Designing a minibinder against an extensin-like protein from Microvirga

The surface covered by the binder was a patch of strands and loops on the C-terminal part of a Microvirga extensin-like protein. It mixed hydrophobic and polar side chains with several lysines, arginines and aspartates. The binder was a largely helical chain of 63 residues.

Target sequence: MPPAGEDQQKVSEVSEADKACIDNLEKLGLRFEKRPPVQENACKIANPVSVSGLPNGVEISPVSLMECRYAEGLARWVGEVVVPRAGEHLKAAPKKILIGTSYQCRDQRSGAKLSEHAFGNGVDVMGFEFDKSGPLTIKFQAEGSPEAAFQSAIQKEACAIFSTVLGPGADADHGDHLHLDMRARKGDYRICQ

Starting binder sequence: QIVVNLDDLDDDEDALVAFIRYRAREYGVIDFQDLYEEAKDEFGDYFEDYEIKFFARAVLASL

Predicted complex (target, then binder):
């Protein structure tokens, strides 16, 4: 089929944006593999990556599928927030970030909207591992503890990067993880709880 | 500080906010828990609990 000018331009623009995102992941020091686009019923990821490593040598466990732009945001949070706050409050560097859910395509009943997990645009962070101590799990931490200070800081500061941040105390479903997504909203408001 | 423009929302969010405003302004329902529970009863199939809580708080703050 001969390319129409509009069709050729749209293909080039998508390819350039996809390439720019991939270049950013490389600059940020992620370890990842490009994956084919995902289309599973209403669930889709246009430019997916399987991420195995984040900045500052932080491994992601398990290897997690996500939209490239989301991976970029996650990497910035880990490198610019999690790592520094772990140094400040825990005197330690995280070795792993523990993910409970990344991409998940659940059947939707009529009228219900899909979660951002259906678009590779959100993760549930269960905790972190460190070299010489046991894992720090996300939970209601002991008052005044370094773990409470660390968890509070990384949750509060996630709101500069993610448009939805839900942790312990947000509702009954978030007592044991941080939910972080980049849901687009009219008006660009953020929900951080 | 929560910063949201309640006049610049999508259609589903408009419906939720309109319901909460109506209950608060016309019937004097100004308790957060009561507004949340009424909104959950009406819109719980379309919004997550954290969203309903967010808009109940945002409407109360705007009164």
């Amino acid at each position: 089929m001969p390319p129409a000018g509009e069709d050729q331009q749209k293909v080039s623009e998508v390819s350039e944006a996809d390439k720019a995102c991939i270049d950013n992941l490389e600059k940020l020091g992620l370890r990842f593999e490009k994956r084919p686009p995902v289309q599973e019923n209403a669930c889709k990821i246009a430019n997916p990556v399987s991420v195995s490593g984040l900045p500052n040598g932080v491994e992601i466990s398990p290897v997690s599928l996500m939209e490239c732009r989301y991976a970029e945001g996650l990497a910035r949070w880990v490198g610019e927030v999690v790592v520094p706050r772990a140094g400040e409050h825990l005197k330690a560097a995280p070795k792993k970030i523990l993910i409970g859910t990344s991409y998940q395509c659940r059947d939707q009943r009529s009228g219900a909207k899909l979660s951002e997990h259906a678009f590779g645009n959100g993760v549930d962070v269960m905790g972190f591992e460190f070299d010489k101590s046991g894992p720090l799990t996300i939970k209601f931490q002991a008052e005044g503890s370094p773990e409470a200070a660390f968890q509070s800081a990384i949750q509060k500061e996630a709101c500069a990067i993610f448009s939805t941040v839900l942790g312990p105390g947000a509702d009954a479903d978030h007592g044991d993880h941080l939910h972080l997504d980049m849901r687009a909203r009219k008006g660009d408001y953020r929900i951080c709880q | 500080q929560i910063v949201v423009n309640l006049d610049d929302l999508d259609d589903d969010e408009d419906a939720l906010v309109a319901f909460i405003r109506y209950r608060a302004r016309e019937y004097g329902v100004i308790d957060f828990q009561d507004l949340y529970e009424e909104a959950k009863d009406e819109f719980g199939d379309y919004f997550e609990d954290y969203e309903i809580k967010f808009f109940a708080r945002a409407v109360l703050a705007s009164l």

All structures were modelled, and every effect came from comparing predicted interfaces, with nothing measured.

In the starting model, the binder's Val4, Leu9, Glu13, Phe54 and Phe55 gathered around target Tyr189, while its Tyr50 lay against target Thr164, Leu166 and Ile191. Salt bridges joined binder Asp8 to target Lys186, and binder Glu51 to target Lys113 and Arg183. Each variant was built from, and compared with, the best design so far, called the reference. Mutations always refer to the binder.

1. With D10W and D45M, computed binding fell sharply, and the starting design remained the reference. Both aspartates sat in loops at the edge of the interface, Asp10 grazing target Lys186 and Asp45 grazing target Gly111 and Ala112. The variant could not be placed on the target with confidence. Such light contacts did not explain so large a loss, although trading negative charges for bulky hydrophobic groups may have been costly beside a surface rich in lysine and arginine.

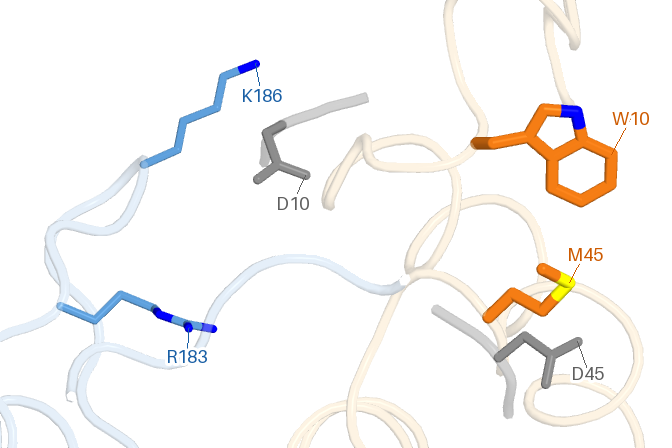
D45M and D10W are shown with target Arg183 and Lys186, with old side chains in gray, new ones in orange and target residues in blue. Each close-up shows one of several predicted models, with close polar atoms joined by dashes; only those that persist from model to model count as bonds in the text.

2. The variant carrying V4P and L9G was predicted to bind far worse and was dropped. Val4 and Leu9, both in the binder's opening loop, had rested against target Tyr189, and without them no reliable binding position emerged. Proline restricts the backbone, whereas glycine loosens it and offers no side chain. Either could have disturbed the hydrophobic cover around the tyrosine ring.

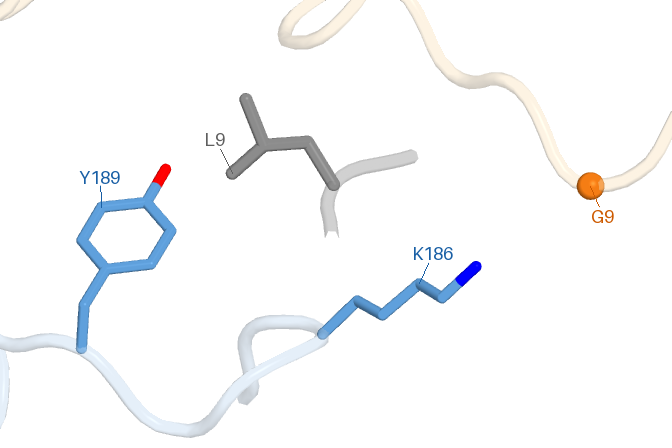
L9G is shown near target Lys186 and Tyr189, with the variant laid onto the earlier design's pose.

3. V4F with E13Y also sent computed binding far down, leaving the reference unchanged. Glu13, in helix 1, had both touched target Tyr189 and made a hydrogen bond to it, with Val4 lying against the same residue. The variant's placement was uncertain. Two added rings may have crowded an already occupied site, and a tyrosine would struggle to reproduce the hydrogen bond of a carboxylate.

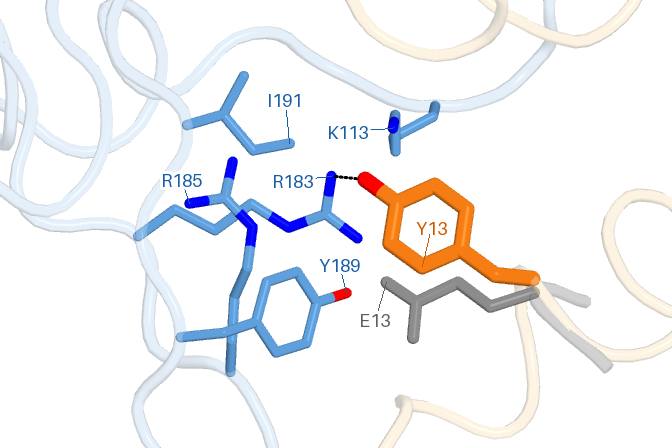
E13Y is shown with target Lys113, Arg183, Arg185, Tyr189 and Ile191.

4. D10R and R57T gave a variant predicted to bind worse, so neither was kept. Where Asp10 had brushed target Lys186, the new arginine came close to target Lys113, setting two positive charges side by side. In helix 3, Arg57 had made marginal contact with target Gln193, which the shorter threonine did not maintain. Repulsion was a plausible cause, though the two mutations were not separated.

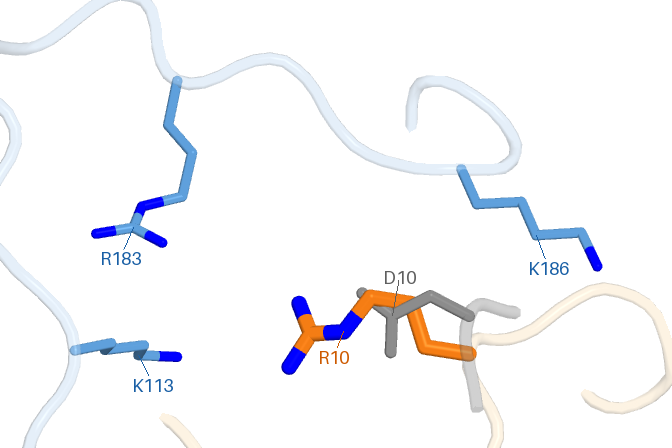
D10R is shown with target Lys113, Arg183 and Lys186.

5. After D11P and K53R, computed binding was essentially unchanged, and the reference stood. Position 11, in helix 1, had no lasting contact with the target in either form. Lys53, in helix 3, had donated a hydrogen bond to the backbone of target Ala170, whereas arginine only skimmed Ala170 and Asp171. Elsewhere, binder Asp12 gained a salt bridge to target Lys113, while binder Asp49 came near the like charge of target Asp171. These gains and losses may have cancelled.

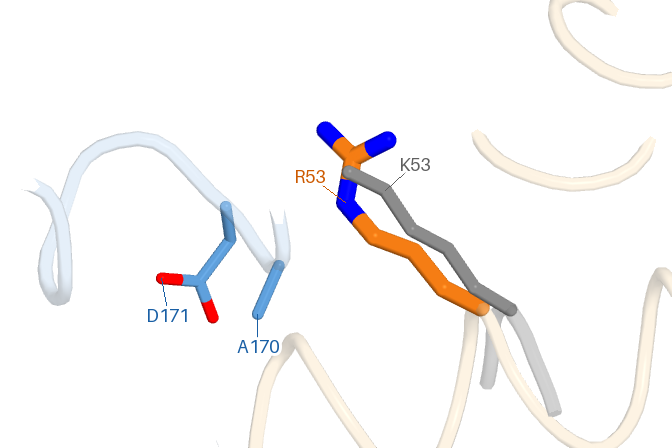
K53R is shown with target Ala170 and Asp171.

6. A steep drop in computed binding followed L9H, D45R and F55L, and all were discarded. Leu9 and Phe55, the latter in helix 3, had both leaned on target Tyr189, and Asp45 had lain at the rim near target Gly111. No dependable complex was predicted. A more polar histidine and a smaller, nonaromatic leucine could each have weakened the packing around the tyrosine, and the charge reversal at position 45 may have added to the loss.

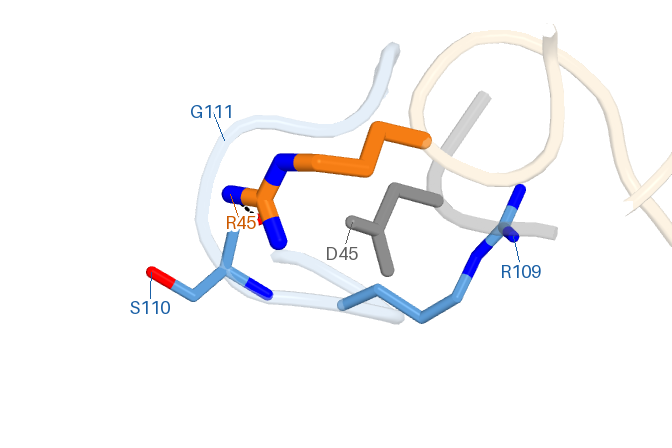
D45R is shown with target Arg109, Ser110 and Gly111.

7. With D45E and E48F, computed binding went up, and this variant became the reference. Glu48, in the loop before helix 3, had made no persistent contact, but phenylalanine there settled against target Lys113, Leu114 and Ser115. An aromatic ring suits such a spot because it can cover both a leucine and the hydrocarbon stem of a lysine. Glu45 gave up the faint contacts of Asp45, and binder Glu51 lost its salt bridge to target Arg183. The new packing probably outweighed these losses, although Phe48 was not tested alone.

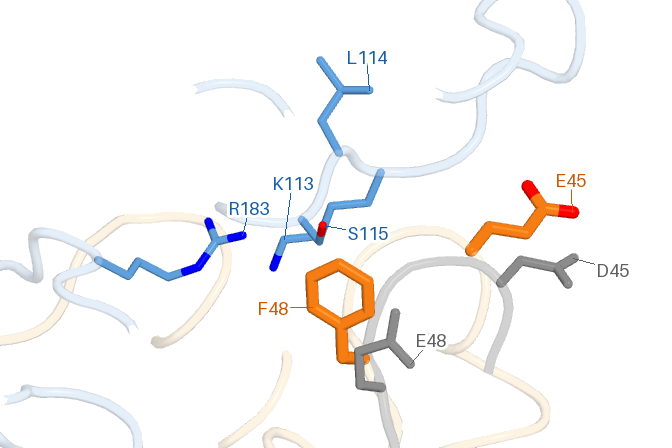
E48F and D45E are shown with target Lys113, Leu114, Ser115 and Arg183.

8. The combination of I30T, F48E and K53R was predicted to bind worse and was set aside. Restoring glutamate at position 48 removed the contact with target Lys113, Leu114 and Ser115. Loop position 30 stayed clear of the target, and position 53 still only grazed target Ala170. Binder Glu51 regained its bridge to target Arg183 and binder Asp8 rested against target Lys186, but binder Asp49 approached target Asp171. The result supported the inference that the ring at position 48 was worth more than the recovered salt bridge.

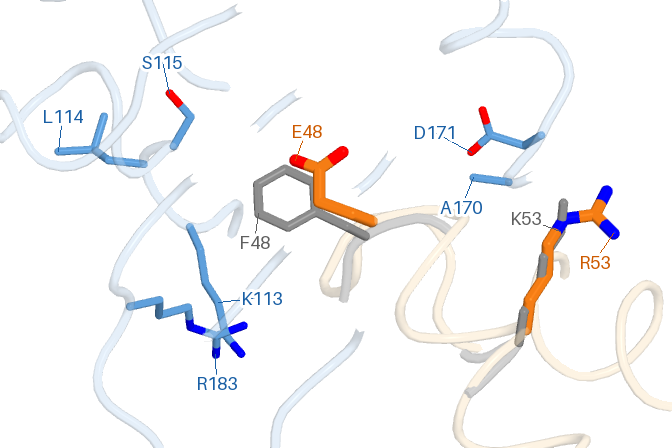
F48E and K53R are shown with target Lys113, Leu114, Ser115, Ala170, Asp171 and Arg183.

9. L9Q and F54Y lowered computed binding greatly, and the reference was retained. Leu9 had lain against target Tyr189, and Phe54, in helix 3, against both Tyr189 and Ile191. The model found no convincing arrangement for the variant. Both mutations brought polar groups into a hydrophobic contact, where burying an amide or hydroxyl is costly unless it finds a hydrogen-bond partner.

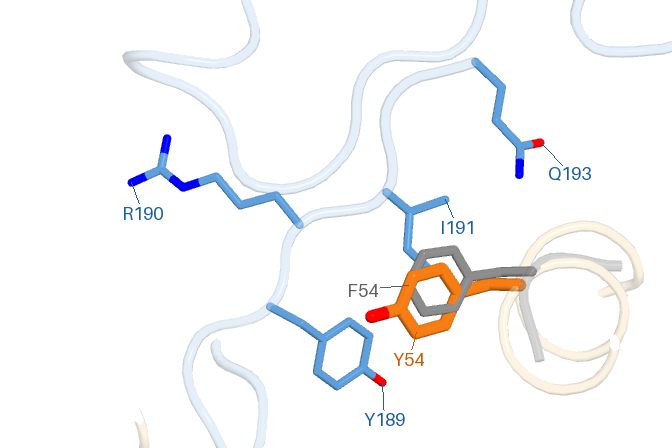
F54Y is shown with target Tyr189, Arg190, Ile191 and Gln193.

10. V3Q, E51R and F54Y together were predicted to bind much worse and were not carried forward. Val3, in the opening loop, had only a glancing contact with target Tyr189, but Glu51, in helix 3, had formed a salt bridge with target Lys113. Again the binder had no trustworthy position. Arginine at 51 would be expected to turn attraction into repulsion, and the hydroxyl at 54 may have fitted poorly beside target Tyr189 and Ile191. F54Y had now appeared in two large losses, always with other plausible causes.

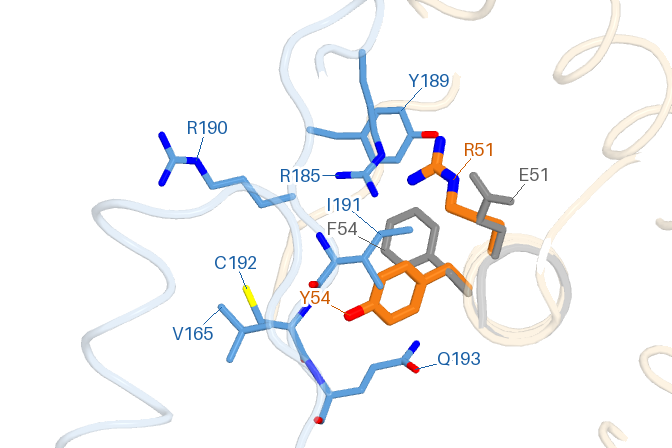
E51R and F54Y are shown with target residues including Arg185, Tyr189 and Ile191, with the variant laid onto the earlier design's pose.

11. D8N and Y22E raised computed binding, and both passed into a new reference. Asp8, in the opening loop, had formed a salt bridge with target Lys186, while the neutral asparagine only brushed Lys186 and Gly187. Position 22, in helix 1, had no sustained contact before or after. The contacts did not explain the gain, but they suggested that this salt bridge was dispensable.

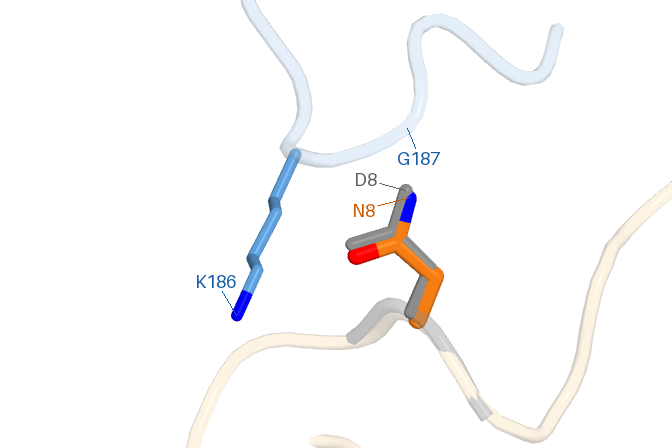
D8N is shown with target Lys186 and Gly187.

12. Y36F, E38Q and K53R left computed binding about level, and were not adopted. Positions 36 and 38, in helix 2, did not engage the target in either form. Arginine at 53 skimmed target Ala170 and Asp171 just as lysine did in the reference. Conservative changes outside the main contacts would be expected to matter little.

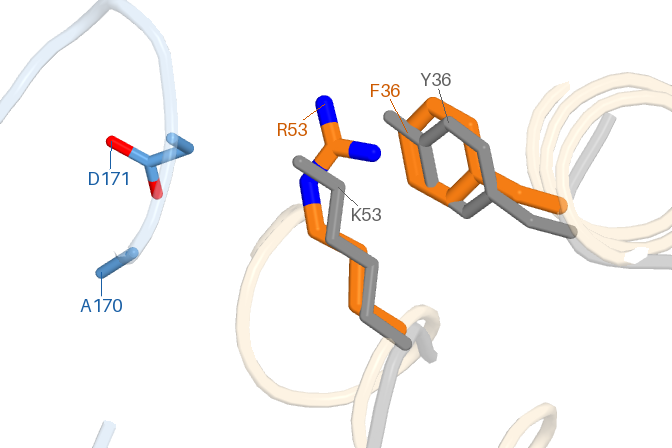
K53R and Y36F are shown with target Ala170 and Asp171.

13. The variant with Y27H, K53R and A61Q was predicted to bind better and took over as the reference. Neither position 27 in helix 1 nor position 61 in helix 3 held a contact with the target, and position 53 kept its light touch on target Ala170 and Asp171. No new contact accounted for the improvement. K53R had already accompanied level and worse outcomes, so there was little reason to credit it.

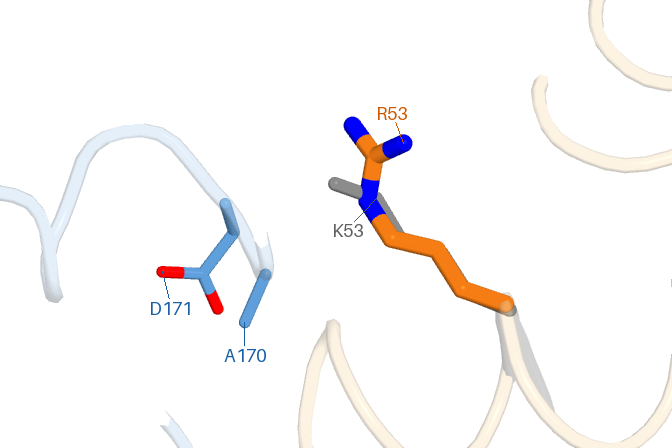
K53R is shown with target Ala170 and Asp171.

14. Computed binding plunged with Y50N, R53I and F55W, and the reference stayed. All three lay in helix 3, where Tyr50 had covered target Thr164, Leu166 and Ile191, Arg53 had grazed target Ala170 and Asp171, and Phe55 had met target Tyr189. The complex could no longer be modelled with confidence. A small, polar asparagine could hardly replace the broad ring of Tyr50, making it a likely contributor, although the other mutations could not be excluded.

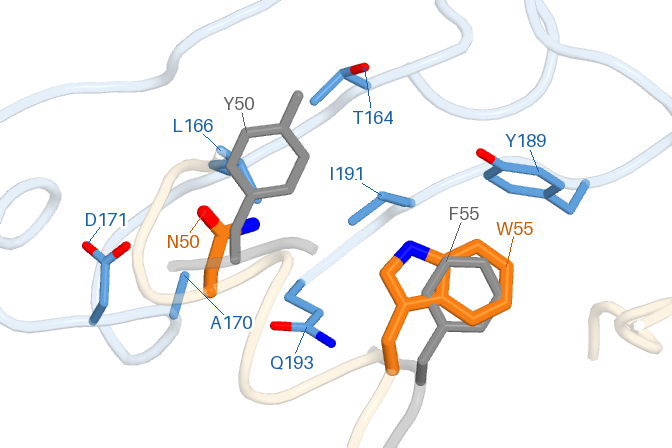
Y50N and F55W are shown with target residues including Thr164, Leu166, Tyr189 and Ile191.

15. Y46E with F55W was predicted to bind worse, and neither was retained. Loop position 46 made slight contact with target Lys113 as either tyrosine or glutamate. Tryptophan at 55 still lay against target Tyr189, but binder Leu9 lost its contact with that residue, perhaps displaced by the larger ring. Since this variant kept a defined position, F55W alone probably did not cause the collapse of variant 14.

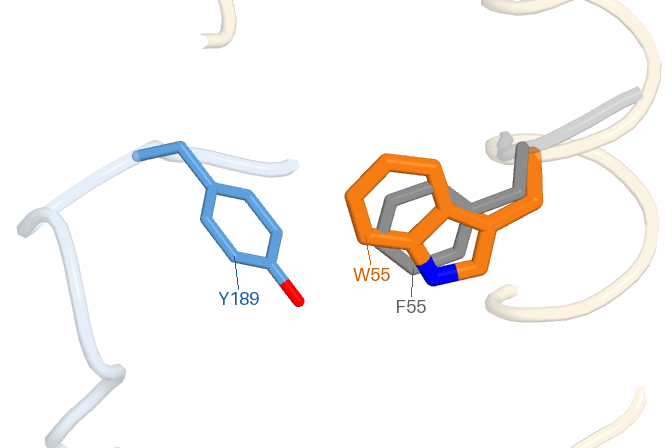
F55W is shown with target Tyr189.

The best design overall was variant 13, which carried D8N, Y22E, Y27H, D45E, E48F, K53R and A61Q. It was predicted to bind far better than the starting design, with a confidently modelled interface.

Final binder sequence: QIVVNLDNLDDDEDALVAFIRERAREHGVIDFQDLYEEAKDEFGEYFFDYEIRFFARAVLQSL

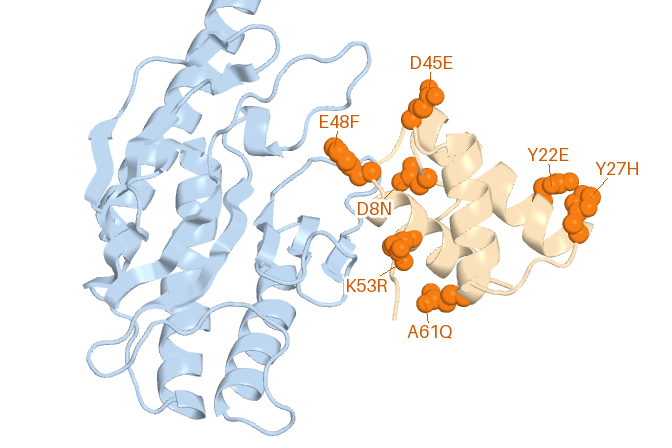
The whole final complex is shown with the target in pale blue, the binder in pale orange and the side chains that differ from the start as orange spheres.

The predictions favored a binder that enclosed target Tyr189 with aliphatic Val4 and Leu9, aromatic Phe54 and Phe55, and a hydrogen bond from Glu13. In the final model, the backbone of Leu9 also made a hydrogen bond to target Lys186. Binder Tyr50 supplied a broad ring over target Thr164, Leu166 and Ile191, and Phe48 supplied another against target Lys113, Leu114 and Ser115. An acidic residue at binder position 51 paired with Lys113, whereas the salt bridges to target Arg183 and Lys186 appeared expendable. Binder Asp49 remained near the like charge of target Asp171, and no variant changed it.

The predictions disfavored smaller, bulkier or more polar replacements around target Tyr189, the loss of the rings at binder positions 48 and 50, and positive charge near target Lys113. Because every variant combined mutations, these preferences were inferred from patterns across variants and were not established for any single substitution.